Engineer: The target is a plasmid maintenance system killer protein from Bacillota: MKIIFKNRKLENECLNPKITTRRYGVKMSLKIKQRIVEIRAADTVEQLVEFSIGRCHPLHGSRMGEYAVDLVHPFRMVFTKVNGVSKTVCIIEIVDYH

The starting binder is an antibody Fv: VH: QVQLQESGPGLVKPSETLSLTCTVSGFSVSESFWHWVRQAPGKGLEWLGVIFTVGETKYNTPFTSRLTISVDTSKNQFSLKLSSVTAADTAVYYCARGFGLQGVHWGQGTLVTVSS VL: EIVLTQSPDFQSVTPKEKVTITCRASQSVSSFLHWYQQKPDQSPKLLIKHATTLVSGIPSRFSGSGSGTDFTLTINSLEAEDAATYYCQQYLRLPPTFGQGTKLEIK

This is the structural model for those sequences.
Amino acid sequence: MKIIFKNRKLENECLNPKITTRRYGVKMSLKIKQRIVEIRAADTVEQLVEFSIGRCHPLHGSRMGEYAVDLVHPFRMVFTKVNGVSKTVCIIEIVDYH
Amino acid sequence: QVQLQESGPGLVKPSETLSLTCTVSGFSVSESFWHWVRQAPGKGLEWLGVIFTVGETKYNTPFTSRLTISVDTSKNQFSLKLSSVTAADTAVYYCARGFGLQGVHWGQGTLVTVSS
Amino acid sequence: EIVLTQSPDFQSVTPKEKVTITCRASQSVSSFLHWYQQKPDQSPKLLIKHATTLVSGIPSRFSGSGSGTDFTLTINSLEAEDAATYYCQQYLRLPPTFGQGTKLEIK
């Protein structure tokens, strides 16, 4: 799937290893890269959920329509499907999940 | 073009470990989903398991105790180990890429016979 | 596990005739189904992806239809080179599963 980012700050935090390592450390930098590669390799969000890649699951309530994958505990990567654009997701957040 | 080639022993003794390697060319082993599938002589196709890019694996239920799939990024290879084999494990073994919307890119297959 | 049942298991066919192979899923797979051709001593070859999409380089005499639980592969005007075993394969759920195969022979 194609990946876009909510904003350039988030894109740099996910894709630039120097920025990612400085903000989150080496383990998170490697895990973020892993999740990005996995999402790019998958055909659909449903495949991520069914294959349980990074324990991918839909979110509920106020976050309905959003999906999360695990990073290094307690962090998660949150993304959405892009409406009207086939096979594209938008990464919207890296969240601390306590 | 993506090419996949299986390699390993064609004969394995019962109770031993079947070990195969898939060499990937034209694509990075760290950037896709890599599968093993087998086909017993005269029978259908059986999916064994997958490794997701860099080390997370899922195995078909009958194989969860015997199967290990791993990746070697330095050699651009991924591998299969199936322990405690019997004659029922005699098959052509395929390495494969994808199993998604774009289908499956297959290796040539390699016959492994389990016999004394 | 989603069981795929093909029909027929075997068919002997005259060249130039239309051939229809069916695949029935034990539960809905939406359109998440592929068709493969396998010749002796060869790996499977993808013909139709996602139920209906002809793969680039596959002859236009091949087509796929259906969704949900009932799927059809059609060969419109069979050629001698089409003698092979045909498999459907679902990719909606783990484990990915295959039909038992349909062997086509030329009369």

How does it sit?

Analyst: Every structure and binding outcome here is predicted, with nothing measured. Numbering runs sequentially along each chain. Heavy F33 rests against target E38, A41, A42 and I53, and heavy F52 against target F51 and I53. Heavy CDR3 reaches loop residues D43 and K87 of the target, while light R93 forms a salt bridge with target E50.

Engineer: Take heavy F33→V with heavy K58→H, where the lysine grazes target F51 and S52. Does this mutant stick better?

Analyst: No, predicted binding is far worse, and the starting design remains the current lead. No reliable pose emerges, though valine may be too short to cover the ring's patch.

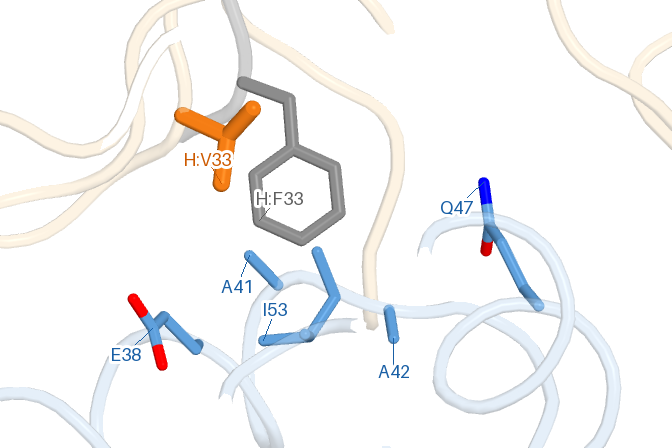
Heavy F33→V near target E38, A41, A42, Q47 and I53, with the old side chain gray, the new orange and target residues blue. Only one of the repeated predictions is pictured each time, with dashes for its possible hydrogen bonds; the text counts only contacts that most of the models share.

Engineer: Heavy F52 lies on target F51 and I53, and heavy Q102 skims target D43. Would F52→L with Q102→E be worse or better?

Analyst: Far better in the prediction, making this the current lead. Leucine keeps both hydrophobic contacts, glutamate forms a salt bridge with target K87, and heavy G98 and F99 gain backbone hydrogen bonds to target Q47. Charge pairing and a reseated loop plausibly help, but neither mutation is isolated.

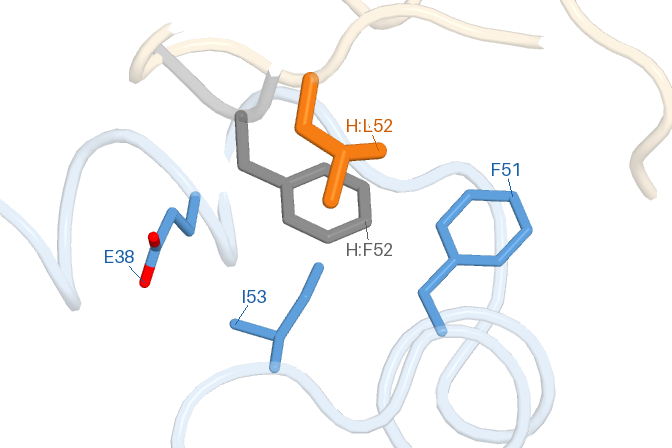
Heavy F52→L near target E38, F51 and I53.

Engineer: Heavy G98 and G100 make backbone hydrogen bonds to target Q47 and D43, respectively. How does affinity change with G98→A and G100→Y?

Analyst: Predicted affinity falls. Tyrosine leans on target Q47 and F51, but heavy positions 98 and 99 lose their bonds to that glutamine. The loop may need glycine's compactness or flexibility.

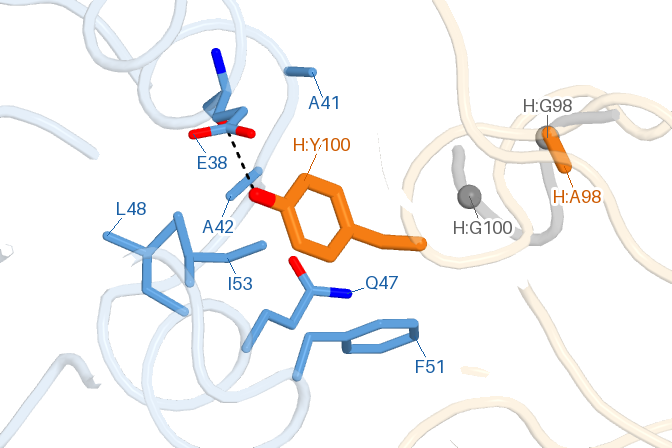
Heavy G98→A and G100→Y near target residues including Q47, L48 and F51.

Engineer: Heavy G100 bonds to target D43, and light L92 brushes target E46 and E50. Do heavy G100→A and light L92→F improve binding?

Analyst: No, modelled binding is much weaker. The pose shifts, both new residues make only marginal contact, and heavy F33 and L52 come away from target F51. Added bulk may unseat the hydrophobic center.

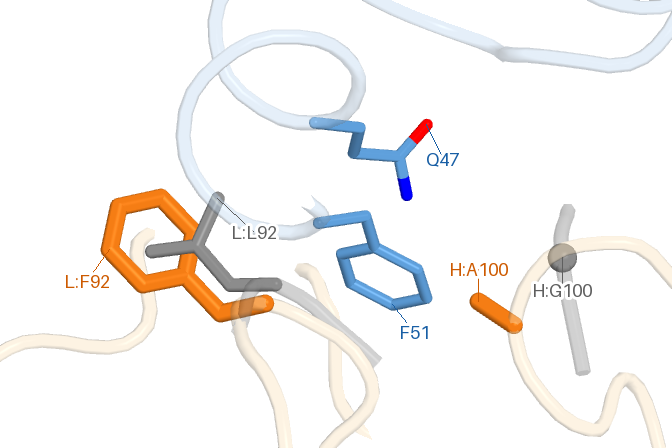
Light L92→F and heavy G100→A near target Q47 and F51.

Engineer: Heavy L52 meets target F51 and I53, and heavy T53 meets target V37. Would L52→W with T53→N hurt or help?

Analyst: It is predicted to hurt. Tryptophan adds contact with target E38, and asparagine hydrogen-bonds to target Q34 and E38. However, the pose moves, parting heavy F33 from target A42 and heavy G98 from target Q47. The gains apparently don't repay that displacement.

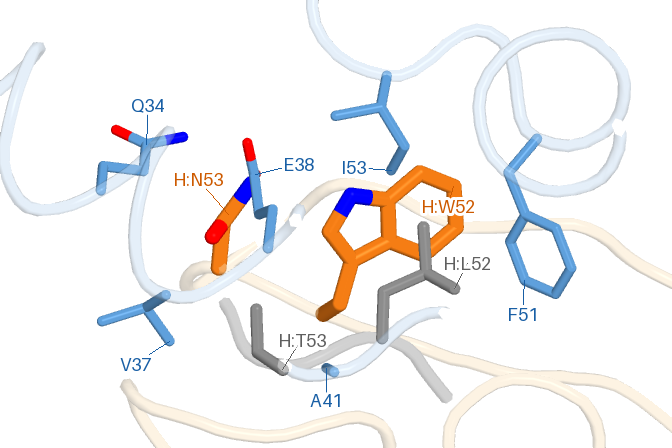
Heavy L52→W and T53→N near target Q34, E38, F51 and I53.

Engineer: Heavy E31 just reaches target A41, as heavy H35 does target F51. Describe the effect of E31→D with H35→N.

Analyst: Predicted affinity falls sharply. Aspartate grazes target V37, asparagine has no stable contact, and the binder shifts, losing the heavy CDR3 backbone bonds to target Q47. One of the old residues may support the interface indirectly.

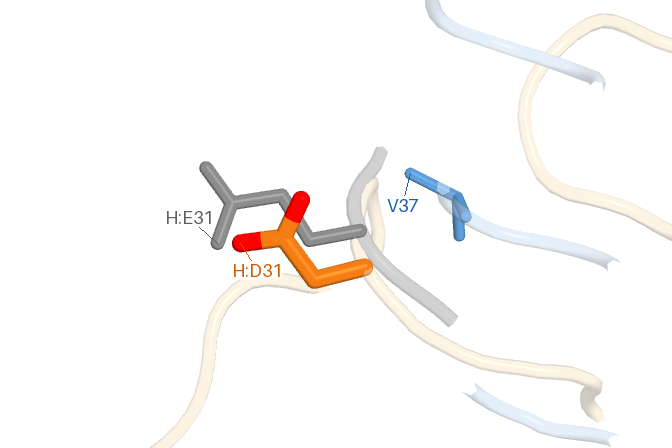
Heavy E31→D near target V37.

Engineer: Heavy V54 rests on target Q34, while light S31 has no lasting contact. Do heavy V54→H and light S31→E make it stick better?

Analyst: Yes, predicted binding improves, and both join the current lead. Histidine still rests on target Q34 and glutamate finds no steady partner, so the contacts don't explain the gain.

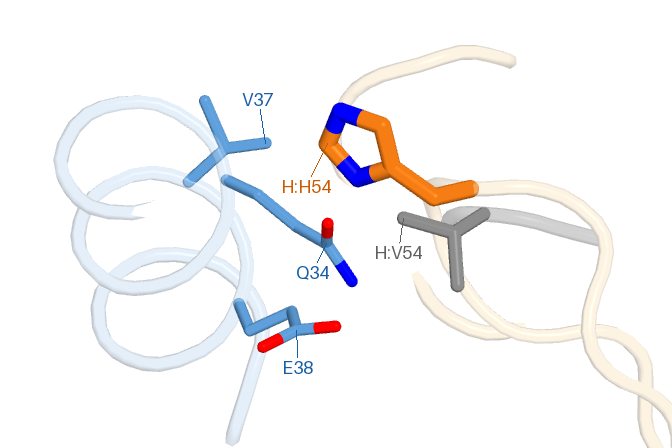
Heavy V54→H near target Q34, V37 and E38.

Engineer: Heavy H54 now lies against target Q34, and heavy G100 skims target D43 and Q47. Is H54→G with G100→E worse or better?

Analyst: Far worse, as computed, with no trustworthy pose. Removing the histidine while putting an acid near target D43 could be costly at both sites.

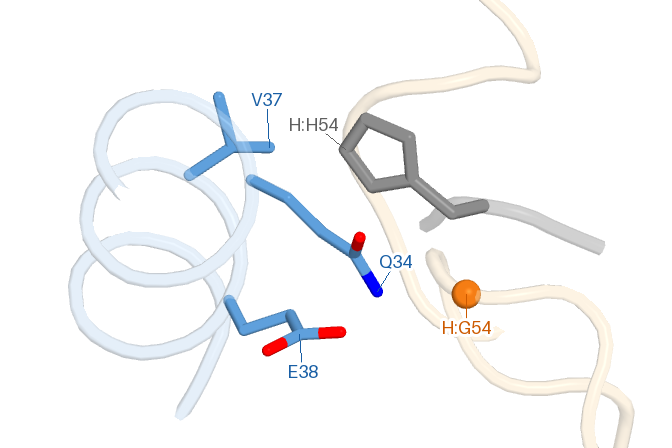
Heavy H54→G near target Q34, V37 and E38.

Engineer: Heavy S32 brushes target A41, and light T52 has no regular partner. What do heavy S32→A and light T52→S do to affinity?

Analyst: Predicted affinity holds about steady, and neither is carried forward. Their contacts are unchanged, suggesting these peripheral positions tolerate small substitutions.

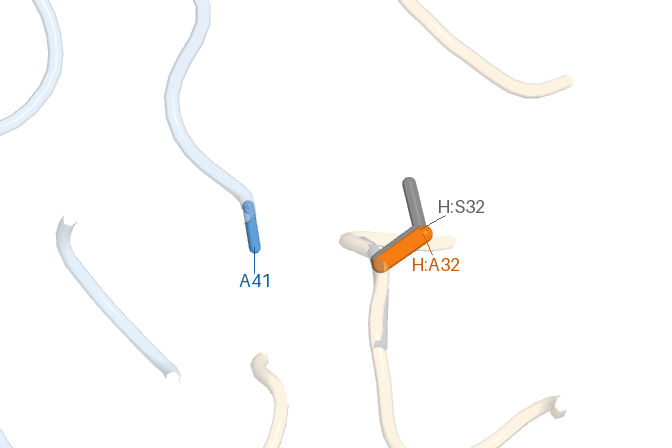
Heavy S32→A near target A41.

Engineer: Heavy G100 lightly contacts target D43 and Q47, while heavy V104 contacts nothing consistently. Does G100→E with V104→T improve binding?

Analyst: No, binding is expected to weaken. Glutamate settles against target D43 with a backbone hydrogen bond, but heavy G98 loses its bond to target Q47. Loop distortion or neighboring negative charges may be responsible.

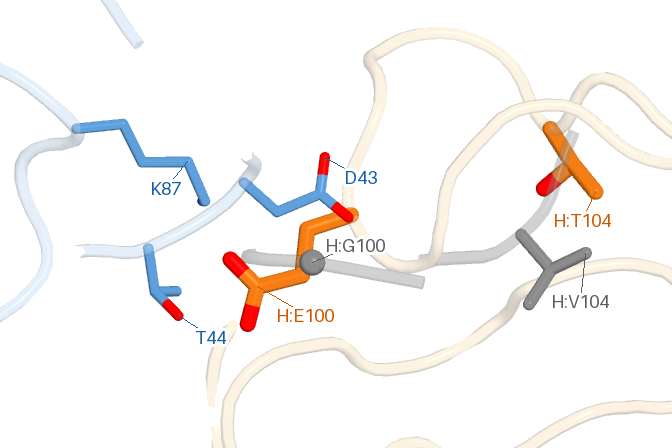
Heavy G100→E and V104→T near target D43, T44 and K87.

Engineer: Heavy H54 sits on target Q34, and light F32 on target E46. Would heavy H54→G with light F32→N be worse or better?

Analyst: Much worse in the prediction. Neither replacement holds a contact, and packing against target K87 and E50 also loosens. The smaller residues probably leave gaps on both chains.

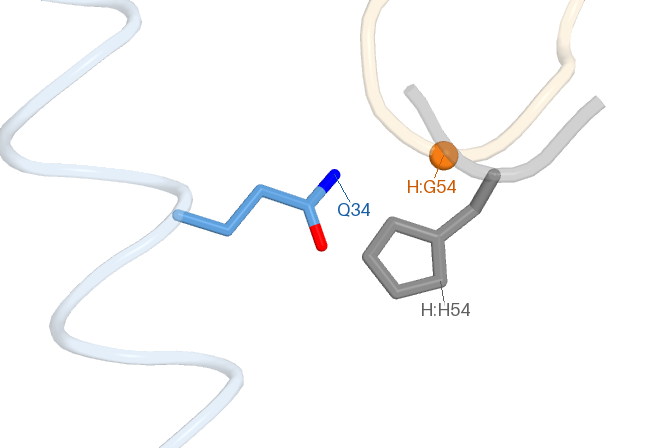
Heavy H54→G near target Q34.

Engineer: Heavy E31 grazes target A41, and heavy E102 pairs with target K87. Describe the change from E31→Y with E102→L.

Analyst: Predicted affinity drops steeply. Tyrosine meets target V37, but leucine only skims target D43, the salt bridge disappears and the pose shifts. Losing the charge pair is a plausible cause, though tyrosine may contribute.

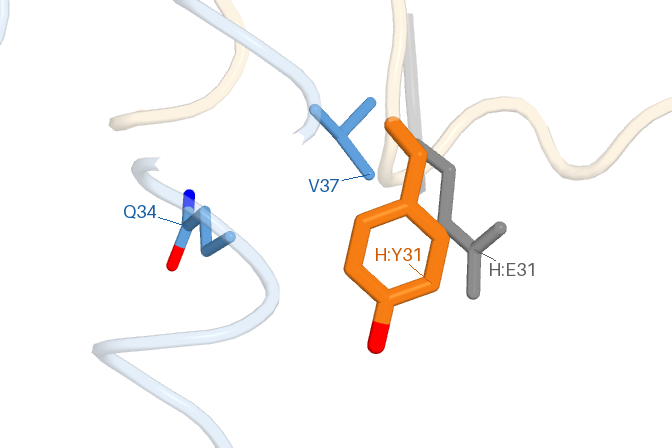
Heavy E31→Y near target Q34 and V37.

Engineer: Heavy F33 covers target A41, A42, Q47, F51 and I53, and heavy T53 touches target V37. Do F33→W and T53→V tighten binding?

Analyst: No, computed binding is far weaker. Tryptophan keeps those partners except target Q47, and valine adds target E38. Hydrogen bonds vanish between heavy K58 and target F51's backbone, and between heavy G98 and target Q47. Perhaps the larger ring wedges the surfaces apart.

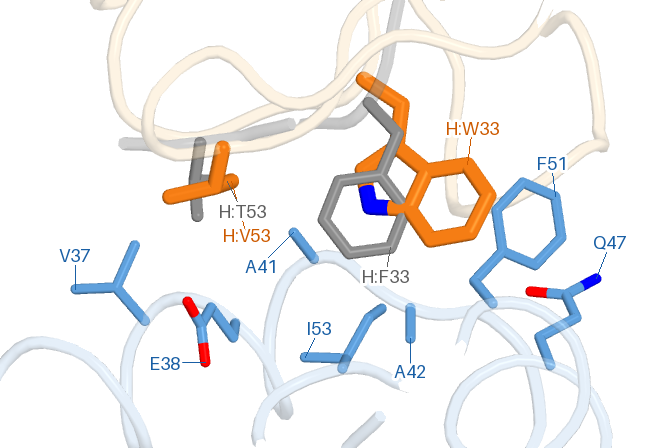
Heavy F33→W and T53→V near target V37, E38, A41, Q47 and F51.

Engineer: Heavy H54 contacts target Q34, and light L92 just reaches target E50. Would heavy H54→P with light L92→V hurt or help?

Analyst: It is predicted to hurt greatly. The binder adopts a different pose, with proline lacking stable contact and valine brushing target E50 and F51. Proline's constrained backbone may reshape heavy CDR2.

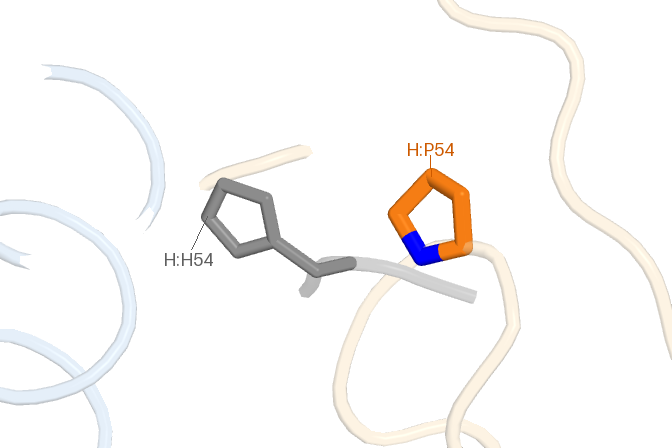
Heavy H54→P, with no target residue near enough to draw.

Engineer: With heavy H54 on target Q34 and heavy G100 grazing target D43 and Q47, how does affinity respond to H54→F and G100→S?

Analyst: Predicted affinity falls a long way. Phenylalanine contacts target Q34 and V37, serine hydrogen-bonds to target D43, and heavy R97 gains a salt bridge there. Yet target K87 loses its packing with heavy L101 and its salt bridge with heavy E102, apparently a poor exchange.

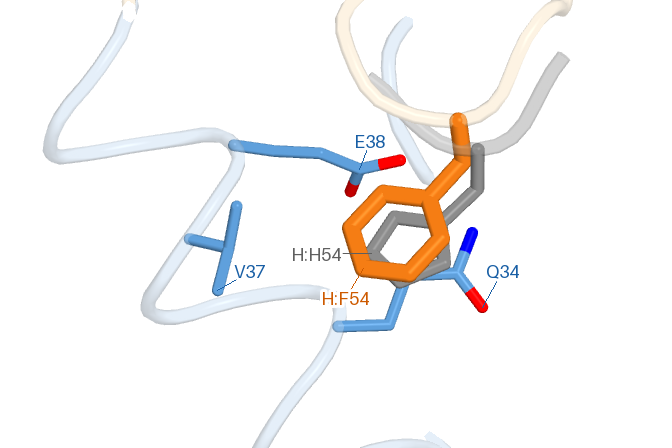
Heavy H54→F near target Q34, V37 and E38.

Engineer: Heavy S32 skims target A41, and heavy F99 hardly engages target D43 and Q47. Does S32→A with F99→S make it stick better?

Analyst: Yes, modelled binding improves, and this becomes the current lead. Alanine still skims target A41, while serine makes a backbone hydrogen bond to target D43. Heavy V50, light F32 and light L92 gain contacts with target F51, T44 and E46, respectively, although heavy G98 releases target Q47. Since heavy S32→A appears in an earlier neutral mutant, shedding an underused ring is the likelier cause, though it isn't tested alone.

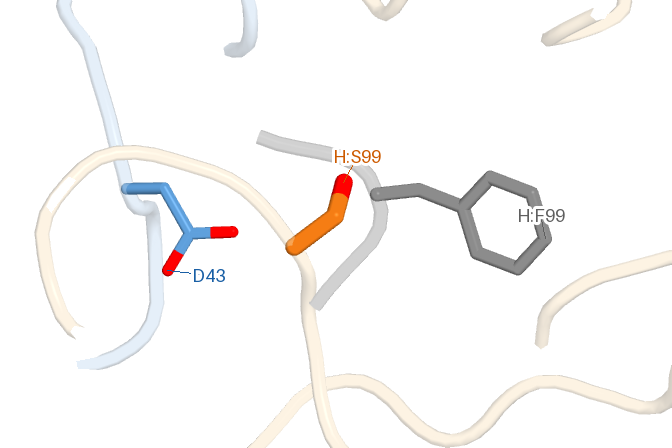
Heavy F99→S near target D43.

Engineer: Heavy F33 spans target A41, A42, Q47, F51 and I53, and heavy S99 bonds to target D43. Is F33→L with S99→I worse or better?

Analyst: Far worse, by prediction. There is no dependable pose to interpret, but leucine may fit the ring's site poorly, or branched isoleucine may crowd the loop.

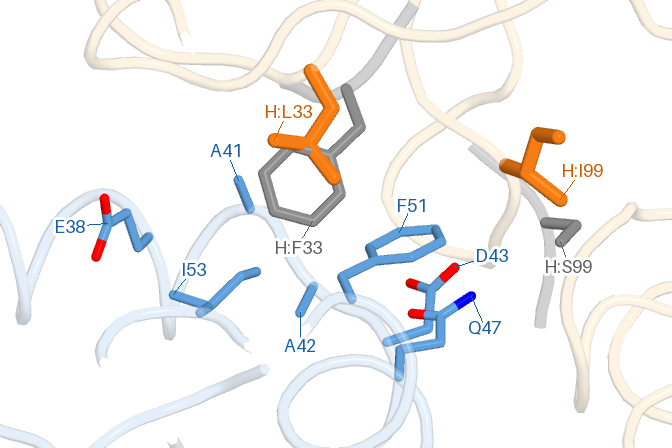
Heavy F33→L and S99→I near target A41, A42, D43, Q47, F51 and I53.

Engineer: Heavy F33 covers that same patch, while heavy H54 touches target Q34 and now hydrogen-bonds to target E38. Describe the effect of F33→N with H54→S.

Analyst: Predicted affinity falls. Asparagine only brushes target A41, A42 and Q47, serine scarcely reaches target Q34 and E38, and heavy K58 loses its bond to target F51. Both replacements seem too small.

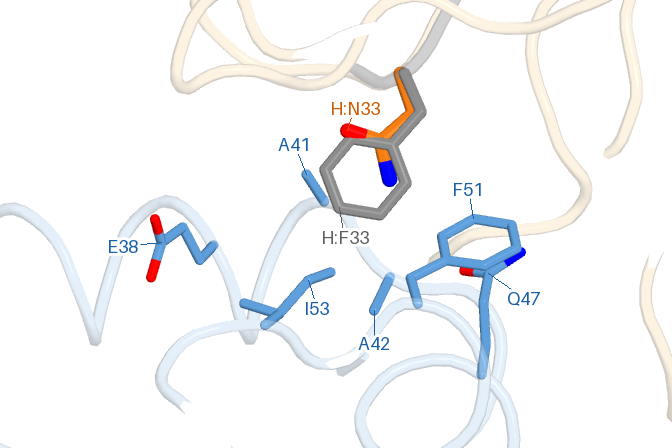
Heavy F33→N near target E38, A41, A42, Q47, F51 and I53.

Engineer: Which design comes out best overall?

Analyst: The one carrying heavy S32→A, F52→L, V54→H, F99→S and Q102→E, plus light S31→E. It is predicted to bind far better than the start, with a confidently modelled interface: VH: QVQLQESGPGLVKPSETLSLTCTVSGFSVSEAFWHWVRQAPGKGLEWLGVILTHGETKYNTPFTSRLTISVDTSKNQFSLKLSSVTAADTAVYYCARGSGLEGVHWGQGTLVTVSS VL: EIVLTQSPDFQSVTPKEKVTITCRASQSVSEFLHWYQQKPDQSPKLLIKHATTLVSGIPSRFSGSGSGTDFTLTINSLEAEDAATYYCQQYLRLPPTFGQGTKLEIK

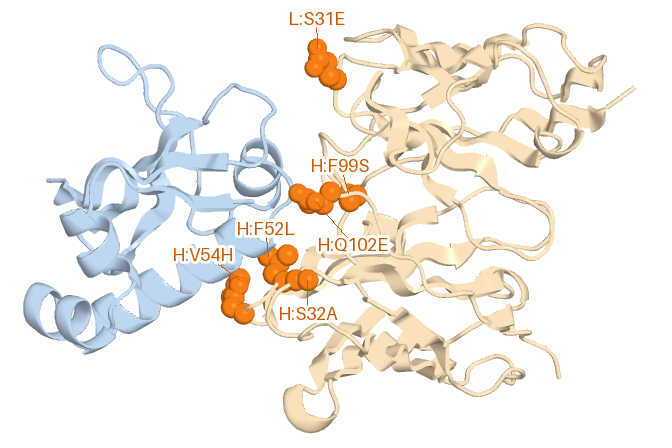
The final complex, with the target pale blue, the binder pale orange and side chains that differ from the start as orange spheres.

Engineer: So what does this target want from a binder?

Analyst: The predictions favor a closely fitted hydrophobic center, with phenylalanine at heavy 33 over target A41, A42, Q47, F51 and I53, and heavy V50 and L52 alongside. Around it, they favor hydrogen bonds from heavy H54 to target E38 and heavy K58 to target F51's backbone. Light F32 covers target T44 and E46, while positive light R93 and the backbone bond at light L94 hold target E50.

In heavy CDR3, they favor small residues, G98, S99 and G100, with L101 against target K87. Glutamate at heavy 102 also looks useful, although its salt bridge isn't among the final contacts.

Because the mutations come in pairs, individual preferences are inferences. Still, the predictions argue against replacing heavy F33 or H54, adding a side chain at heavy 100, or gaining new contacts at the cost of those around target F51 and K87.